Interviewer: What chemical problem does this site pose?

Designer: The target is an HPt domain-containing protein from Cyclobacteriaceae, possibly just one domain of it. Its helices present nonpolar side chains interspersed with both positive and negative charges, so our nanobody must cover the greasy parts while accommodating the charges. All structures and binding effects here are computed, not measured.

Interviewer: Here are the sequences, numbered sequentially along each chain rather than by an antibody scheme.

Target: MEKNYTNIDFTKIEEMVEDDVDFRNQLLDAIEIAVEELETTYLKGIENKDSNSIKLARHKIKPTLGLFGLHRLSNILSEGKKIMEEGNFNSCLEGHMEDFKKATNAVLKDVREYRE

Starting nanobody: QVQLVESGGGSVQAGGSLRLSCAASGKTRGLFVVGWFRQAPGKEREGVAALNTLDGSTYYADSVKGRFTVSLDNAKNTVYLQMNSLKPEDTALYYCAAGVDLGAFPFLESDFGYWGQGTQVTVSA

A model of the two together, with the target as the first chain:
Amino acid sequence: MEKNYTNIDFTKIEEMVEDDVDFRNQLLDAIEIAVEELETTYLKGIENKDSNSIKLARHKIKPTLGLFGLHRLSNILSEGKKIMEEGNFNSCLEGHMEDFKKATNAVLKDVREYRE
Amino acid sequence: QVQLVESGGGSVQAGGSLRLSCAASGKTRGLFVVGWFRQAPGKEREGVAALNTLDGSTYYADSVKGRFTVSLDNAKNTVYLQMNSLKPEDTALYYCAAGVDLGAFPFLESDFGYWGQGTQVTVSA
């Protein structure tokens, strides 16, 4: 049965792990941890107006975004970067933060469903 | 359960070369970042070189760029640090480290969960 996953490209994962079930599970775990860590540190950085923490969070997730095709999340992060550069931290970012939470949760949901 | 064992340390005159080895054993395939840190007497431990095991990207501290090369031999589960043009300032205890964090950049120690015991490198003038 094929499922249509739009938040992460599992074919990139399958090519990398081949038939190694233990490695597959380790990689899926690492992706979940990376996305969860991004969600926590990015949002906290925005709340604290800490531009260094926000930049670090973007840099740390970058390999995960590219290697595994997290295009929706990647686009939202790019949009957030533009918003913050144009409006600085005194601007309202609530809409962006909600879109970001939905995108991170969508990736995590796809990973959970793929495991099953 | 990963164990890291360094070797290859020693004494060398300035301008010389050494190659450090870090043999990994246990459940090593899930190590997505591997690298080297060092601690000189009286200084904080600092990142030296790191390698992302999935895409092969390498990262170097500014003080060692062009002189040090990190590499990985997957068949032997061994990480190498080739150190050329050594300077007295490179004298330190060198640690191999590995982590399961996909984005362990730019050398945050908290992103590395496994550490070796260290190997001493001494560079005399």
């Amino acid at each position: 049965m094929e499922k249509n996953y739009t938040n992460i490209d599992f074919t990139k994962i399958e090519e990398m792990v081949e038939d190694d079930v233990d490695f597959r599970n380790q990689l899926l775990d690492a992706i979940e941890i990376a996305v969860e860590e991004l969600e926590t540190t990015y949002l906290k950085g925005i709340e604290n107006k800490d531009s260094n923490s926000i930049k670090l969070a973007r840099h740390k997730i970058k390999p995960t975004l590219g290697l595994f095709g997290l295009h929706r999340l990647s686009n939202i992060l790019s949009e957030g970067k533009k918003i913050m550069e144009e409006g600085n931290f005194n601007s309202c970012l609530e809409g962006h933060m909600e879109d970001f939470k939905k995108a991170t949760n969508a990736v995590l949901k796809d990973v959970r469903e793929y495991r099953e | 359960q990963v164990q890291l064992v360094e070797s290859g340390g020693g004494s060398v005159q300035a301008g010389g070369s050494l190659r450090l080895s870090c043999a990994a054993s246990g459940k090593t395939r899930g190590l997505f970042v591997v690298g080297w840190f060092r601690q000189a007497p009286g200084k904080e431990r600092e990142g030296v070189a790191a390698l992302n095991t999935l895409d092969g990207s390498t990262y170097y501290a500014d003080s060692v760029k062009g002189r040090f090369t990190v590499s990985l031999d997957n068949a032997k589960n061994t990480v190498y640090l080739q150190m050329n043009s050594l300077k007295p300032e490179d004298t330190a205890l060198y640690y191999c480290a590995a982590g399961v964090d996909l984005g362990a950049f730019p050398f945050l120690e908290s992103d590395f969960g496994y550490w070796g015991q260290g190997t001493q490198v001494t560079v005399s003038a």

How do they meet?

Designer: In the nanobody's CDR1, R29 forms a salt bridge with target D20 and leans on F23, while F32 covers target F23, L27 and A30. CDR2's L54 rests on target M16 and L67. In CDR3, L102 contacts target A30, I31 and T64, and P106 meets L56. Nanobody D101 and D111 both pair with target K60, but lie near the like-charged E37.

Interviewer: Swaps are all in the nanobody. What do R29K, F32P and D55N do to the starting design?

Designer: They are predicted to be strongly deleterious, leaving no reliable pose. CDR2's D55 only grazed target L67, so the CDR1 changes are likelier culprits: proline, especially, cannot replace a broad aromatic ring.

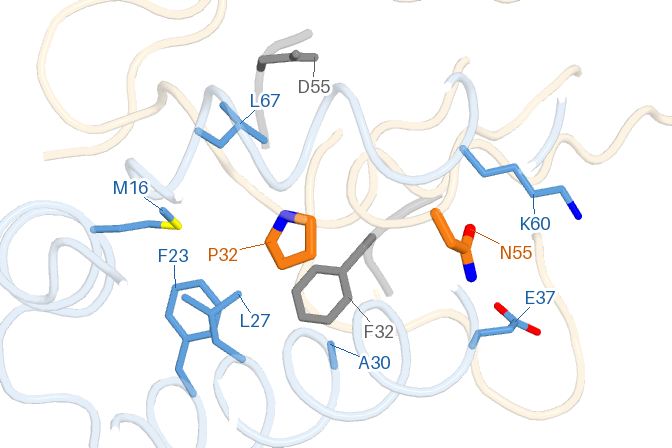
F32P and D55N near target F23, L27, A30 and L67, with old side chains gray, new ones orange and target residues blue. Dashes in these pictures mark polar contacts in a single prediction; some don't hold up in repeat predictions, and the text doesn't count them.

Interviewer: What about K27Y and G30Q in CDR1, with F105N in CDR3?

Designer: That ranks far worse, with no dependable placement. K27 and G30 only brushed target Q26, and F105 skimmed L56, H59 and K60. Such light contacts don't explain the loss.

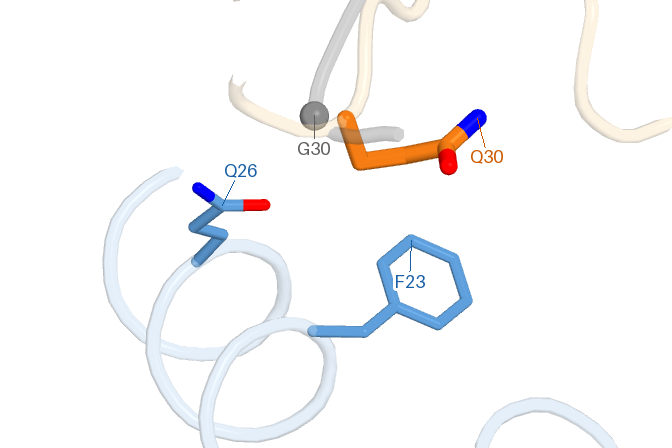
G30Q laid onto the earlier design's pose, with target F23 and Q26.

Interviewer: And L102N with L108I, both in CDR3?

Designer: Predicted binding is much weaker, and the pose becomes uncertain. L108 hardly reached target L56 and K60, but L102 sat against A30, I31 and T64. A polar amide probably suits that largely nonpolar patch poorly.

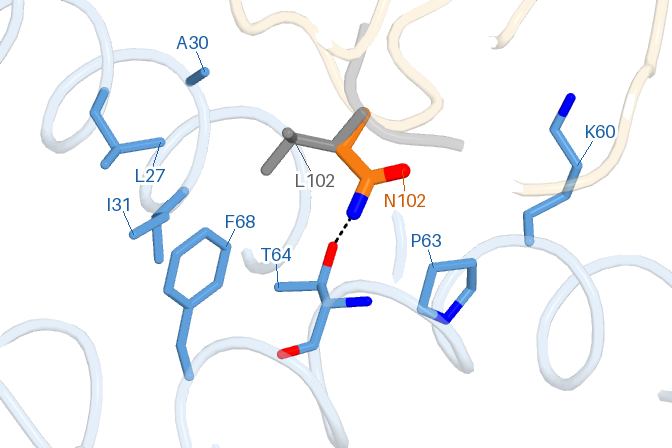
L102N with target A30, I31 and T64.

Interviewer: Suppose we combine L54I, D55R and L108F.

Designer: They are predicted to weaken binding greatly. Only L54 had substantial contacts, with target M16 and L67, but without a trustworthy pose I can't separate its altered branching from the two bulkier replacements.

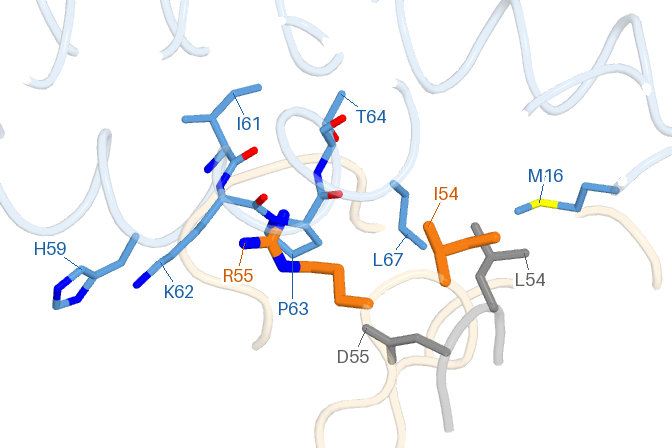
L54I and D55R laid onto the earlier design's pose, with target M16, P63 and L67.

Interviewer: How do D101T and F105R fare?

Designer: They rank worse. T101 escapes target E37 but loses the K60 salt bridge and holds no steady contact. R105 just grazes target I33, leaving H59 and K60, where a positive charge may be unwelcome.

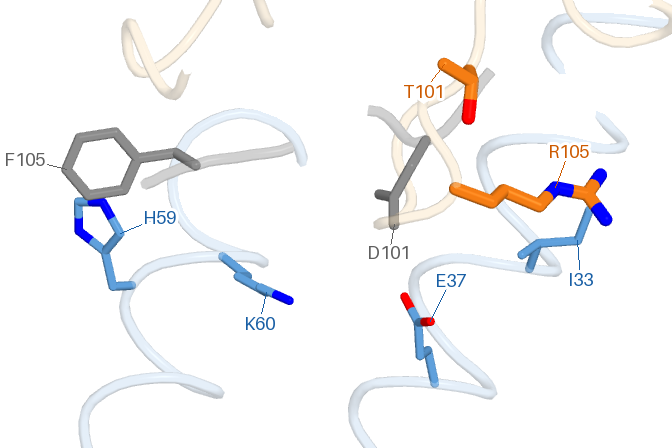
D101T and F105R with target I33, E37, H59 and K60.

Interviewer: Next, R29Y, F32Y and D101P?

Designer: Predicted binding is far weaker, with no credible pose. The swaps remove the charges that paired with target D20 and K60, and add a hydroxyl to the ring that covered F23, L27 and A30. Any of these could matter.

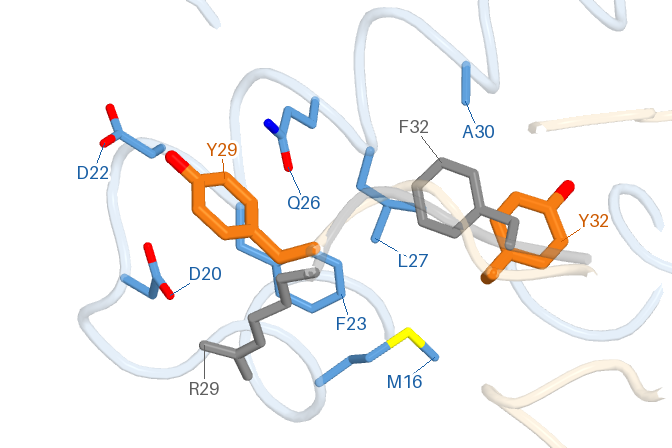
R29Y and F32Y laid onto the earlier design's pose, with target D20, F23, L27 and A30.

Interviewer: What happens with L54Y and L102V?

Designer: The pair is predicted to be highly deleterious, and the docking is unresolved. Valine may be too short to reach target A30, I31 and T64, though the larger ring at 54, where leucine met M16 and L67, could contribute.

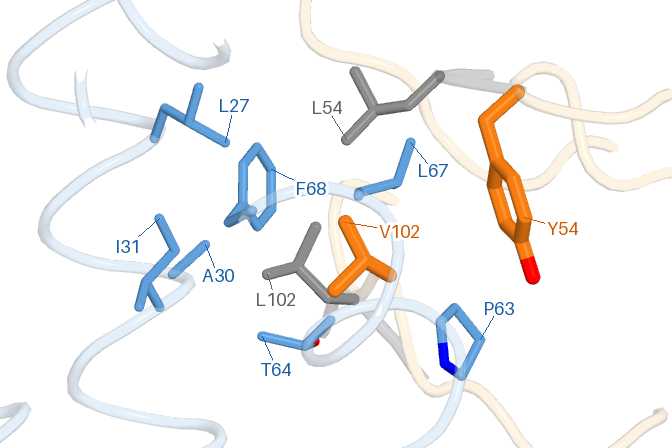
L102V and L54Y with target A30, I31, T64 and L67.

Interviewer: And L54F with L102N?

Designer: It ranks far worse, again without a reliable pose. Asparagine at 102 has now accompanied two large losses with different partners, suggesting that the patch around target I31 prefers hydrocarbon. The starting design remains the best design so far.

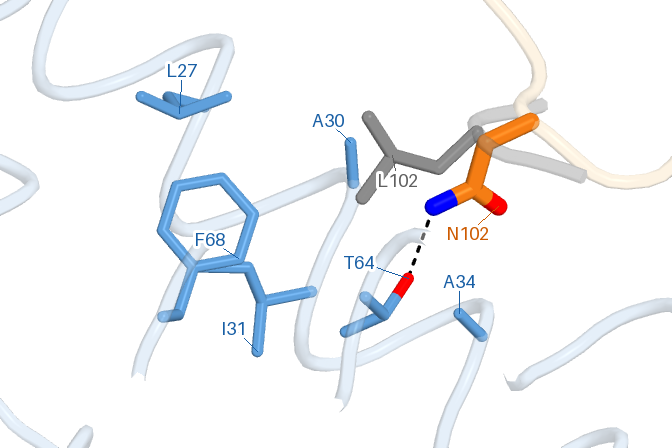
L102N with target L27, A30, I31 and T64.

Interviewer: What about N52L in CDR2, with G103M and F105D in CDR3?

Designer: These are predicted to strengthen binding, and all three carry forward. G103 scarcely met target K60; methionine now lies against A34, E37, L38, K60 and I61, with a backbone hydrogen bond to K60. Nanobody L54 also gains target F68. L52 still only brushes target P63, and D105 grazes K60. Filling space with a flexible nonpolar chain looks like the main benefit, though that swap isn't isolated.

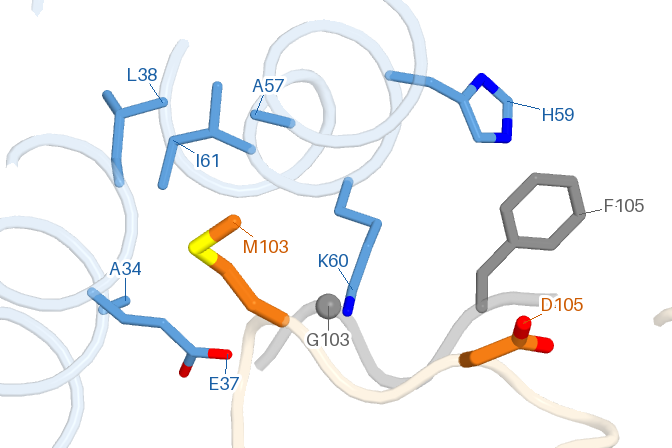
G103M and F105D with target A34, E37, L38, K60 and I61.

Interviewer: On that background, F32Y, L54I and L102M?

Designer: Predicted binding is much weaker, and no pose is convincing. These conservative swaps disturb three nonpolar contacts at once: F32 around target F23, L54 around L67, and L102 around I31. Shape may matter as well as greasiness.

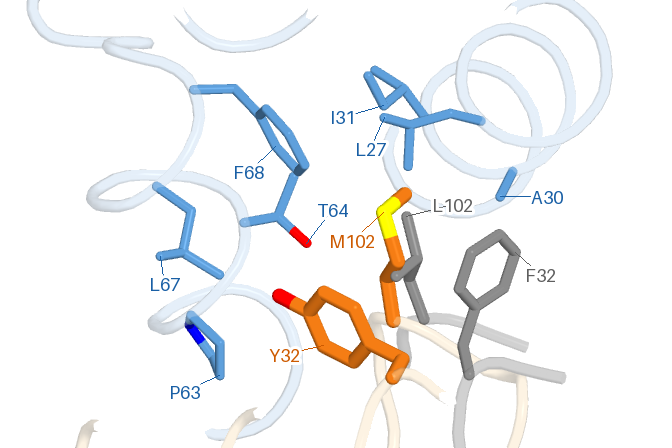
L102M and F32Y with target L27, A30, I31 and F68.

Interviewer: How about L54F with A104Y in CDR3?

Designer: That ranks far worse, with the placement in doubt. L54 nestled against target M16, L67 and F68, while A104 just reached K60. Either added ring might crowd the interface.

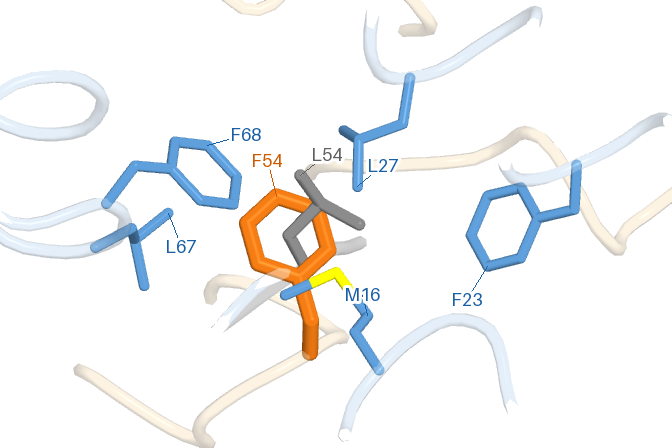
L54F with target M16, L67 and F68.

Interviewer: And R29K with L102Q?

Designer: They are predicted to weaken binding sharply, leaving no clear pose. Lysine keeps the charge but lacks the flat guanidinium that met target D20. Glutamine brings polarity to the position that covered A30 and I31.

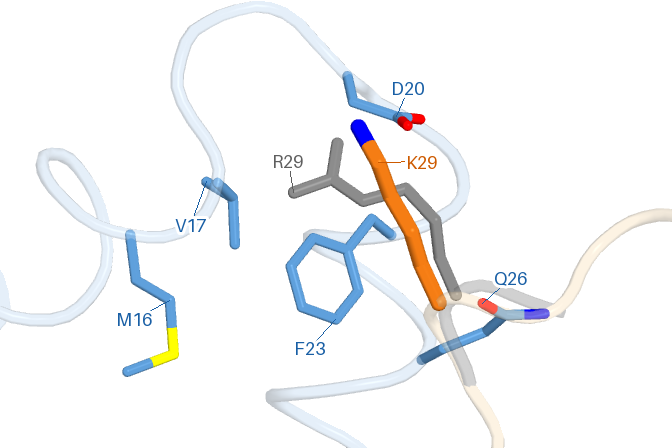
R29K with target D20 and F23.

Interviewer: What do G30I, L52W and L102Q give?

Designer: A far worse rank and an unsettled pose. Bulk arrives where G30 skimmed target F23 and Q26 and L52 skimmed P63. Still, every variant replacing L102 has fared badly, which suggests that leucine matters.

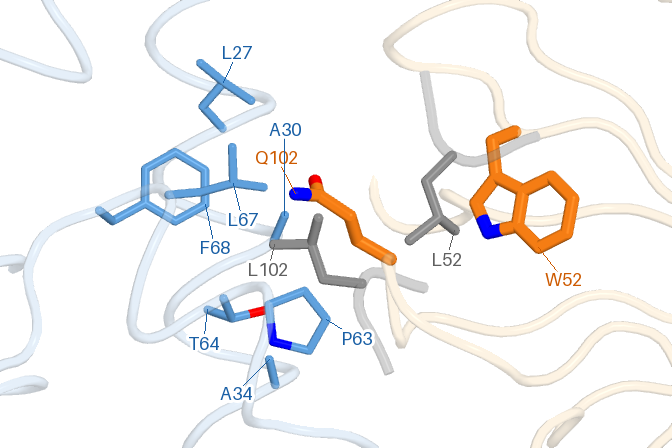
L102Q and L52W with target A30, P63 and T64.

Interviewer: Suppose R29K comes with F32I.

Designer: Predicted binding is weaker. K29 stays on target F23 but loses the D20 salt bridge. I32 gives up F23 and L27 and only grazes A30, while target F68 passes from nanobody L54 to L102. Arginine's reach and phenylalanine's breadth both seem useful.

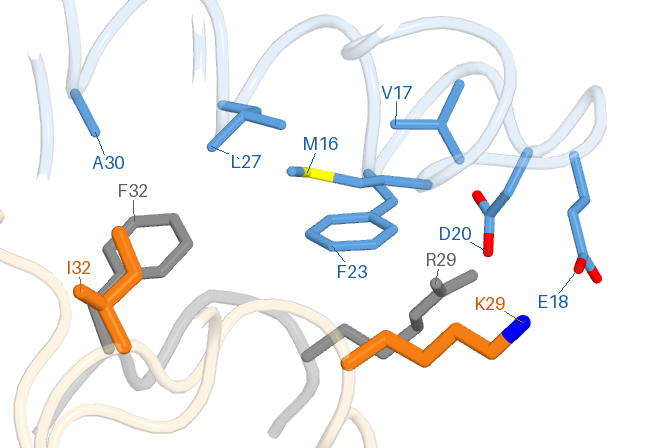
R29K and F32I with target D20, F23, L27 and A30.

Interviewer: What about D55A and D101S?

Designer: The pair is predicted to be beneficial and joins the best design so far. By now D101 sits near target E37 without its K60 salt bridge, so neutral serine probably relieves repulsion at little cost. The earlier D101T gave up that bridge and came with F105R. A55 touches target P63 and L67 lightly, where aspartate pressed on L67, and nanobody L54 loses F68. Shedding charge may outweigh the lost packing.

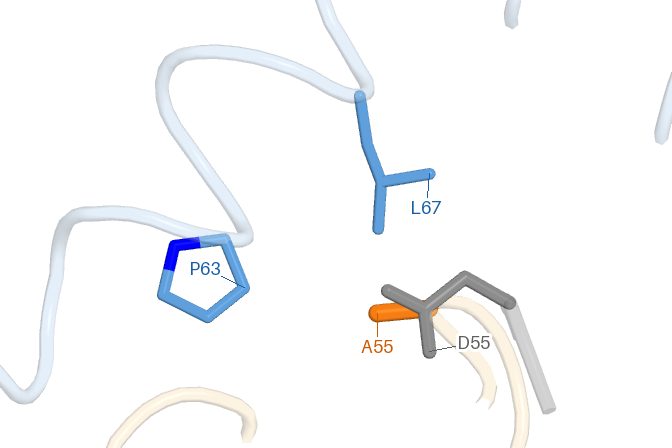
D55A with target P63 and L67.

Interviewer: And L52A with L54Y?

Designer: This is predicted to be neutral, so neither is kept. A52 loses target P63, while Y54 adds F23 and L67 to its M16 contact, and nanobody L102 gains a backbone hydrogen bond to T64. Gains and losses may cancel. Apparently 54 can accommodate a ring in this setting.

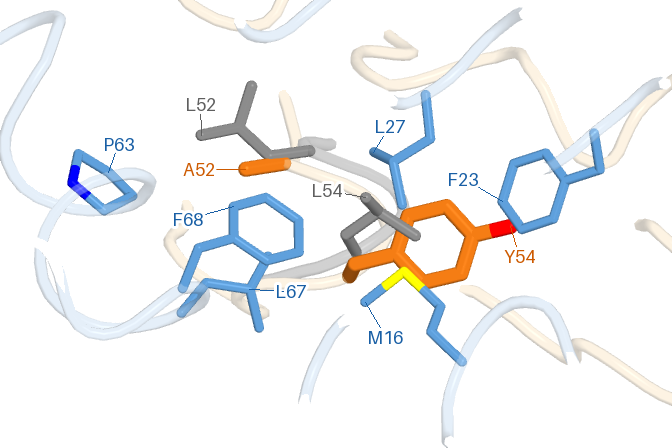
L54Y and L52A with target M16, F23, P63 and L67.

Interviewer: How do G99T and P106F in CDR3 fare?

Designer: They rank better, and both are kept. P106 no longer held a steady contact, whereas F106 rests on target P63, and aromatic rings pair well with proline. Nanobody L52 moves from P63 to L67, L54 gains L67 and F68, and R29 loses some packing against D20. Position 99 has no lasting target contact either way, so any effect there is probably indirect.

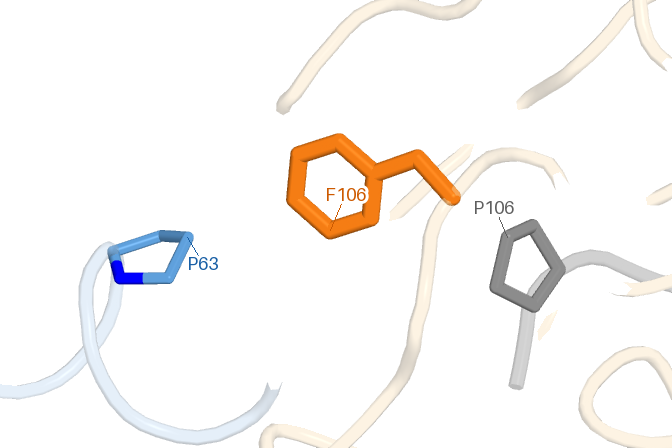
P106F with target P63.

Interviewer: What about R29H, L54I and F106L?

Designer: They are predicted to weaken binding. H29 keeps target F23 and hydrogen-bonds to D20, but loses arginine's salt bridge and its bond to the M16 backbone. L106 lets go of P63. I54 adds target L27 and nanobody A55 settles against L67, yet that extra packing apparently cannot compensate.

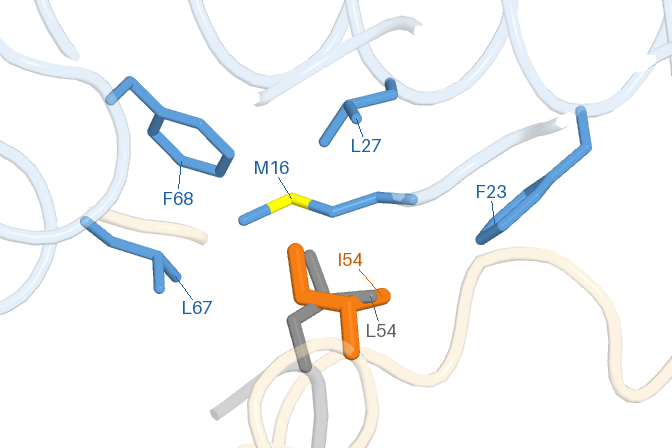
L54I with target M16, F23, L27, L67 and F68.

Interviewer: Which design comes out best overall?

Designer: The one carrying N52L, D55A, G99T, D101S, G103M, F105D and P106F. It ranks far better than the start, with a confidently predicted interface.

Its sequence is: QVQLVESGGGSVQAGGSLRLSCAASGKTRGLFVVGWFRQAPGKEREGVAALLTLAGSTYYADSVKGRFTVSLDNAKNTVYLQMNSLKPEDTALYYCAATVSLMADFFLESDFGYWGQGTQVTVSA

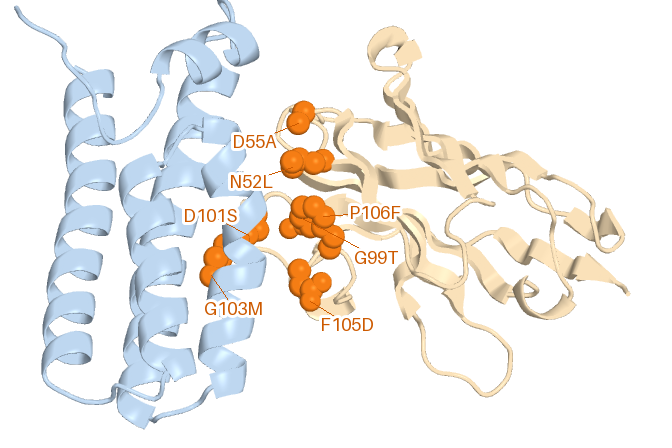
The whole final complex, with the target pale blue, the nanobody pale orange and side chains that differ from the start as orange spheres.

Interviewer: So what does this target want from a binder?

Designer: The predictions favor a broad nonpolar surface with charges at chosen spots. In the nanobody, that means F32 over target F23, L27 and A30; L102 against A30, I31, T64 and F68; and L54 across M16, F23, L67 and F68, with L52 also on L67. They favor a long, flexible M103 between target A34, L38, A57 and I61, and an aromatic F106 on P63. For charge, they favor nanobody R29 at target D20, and D111 bridging to K60 with D105 alongside.

They disfavor shortening L102 or making it polar, losing the ring at 32 or the arginine at 29, and leaving an unpaired acid near target E37. Since every round combines swaps, these single-position preferences remain inferences.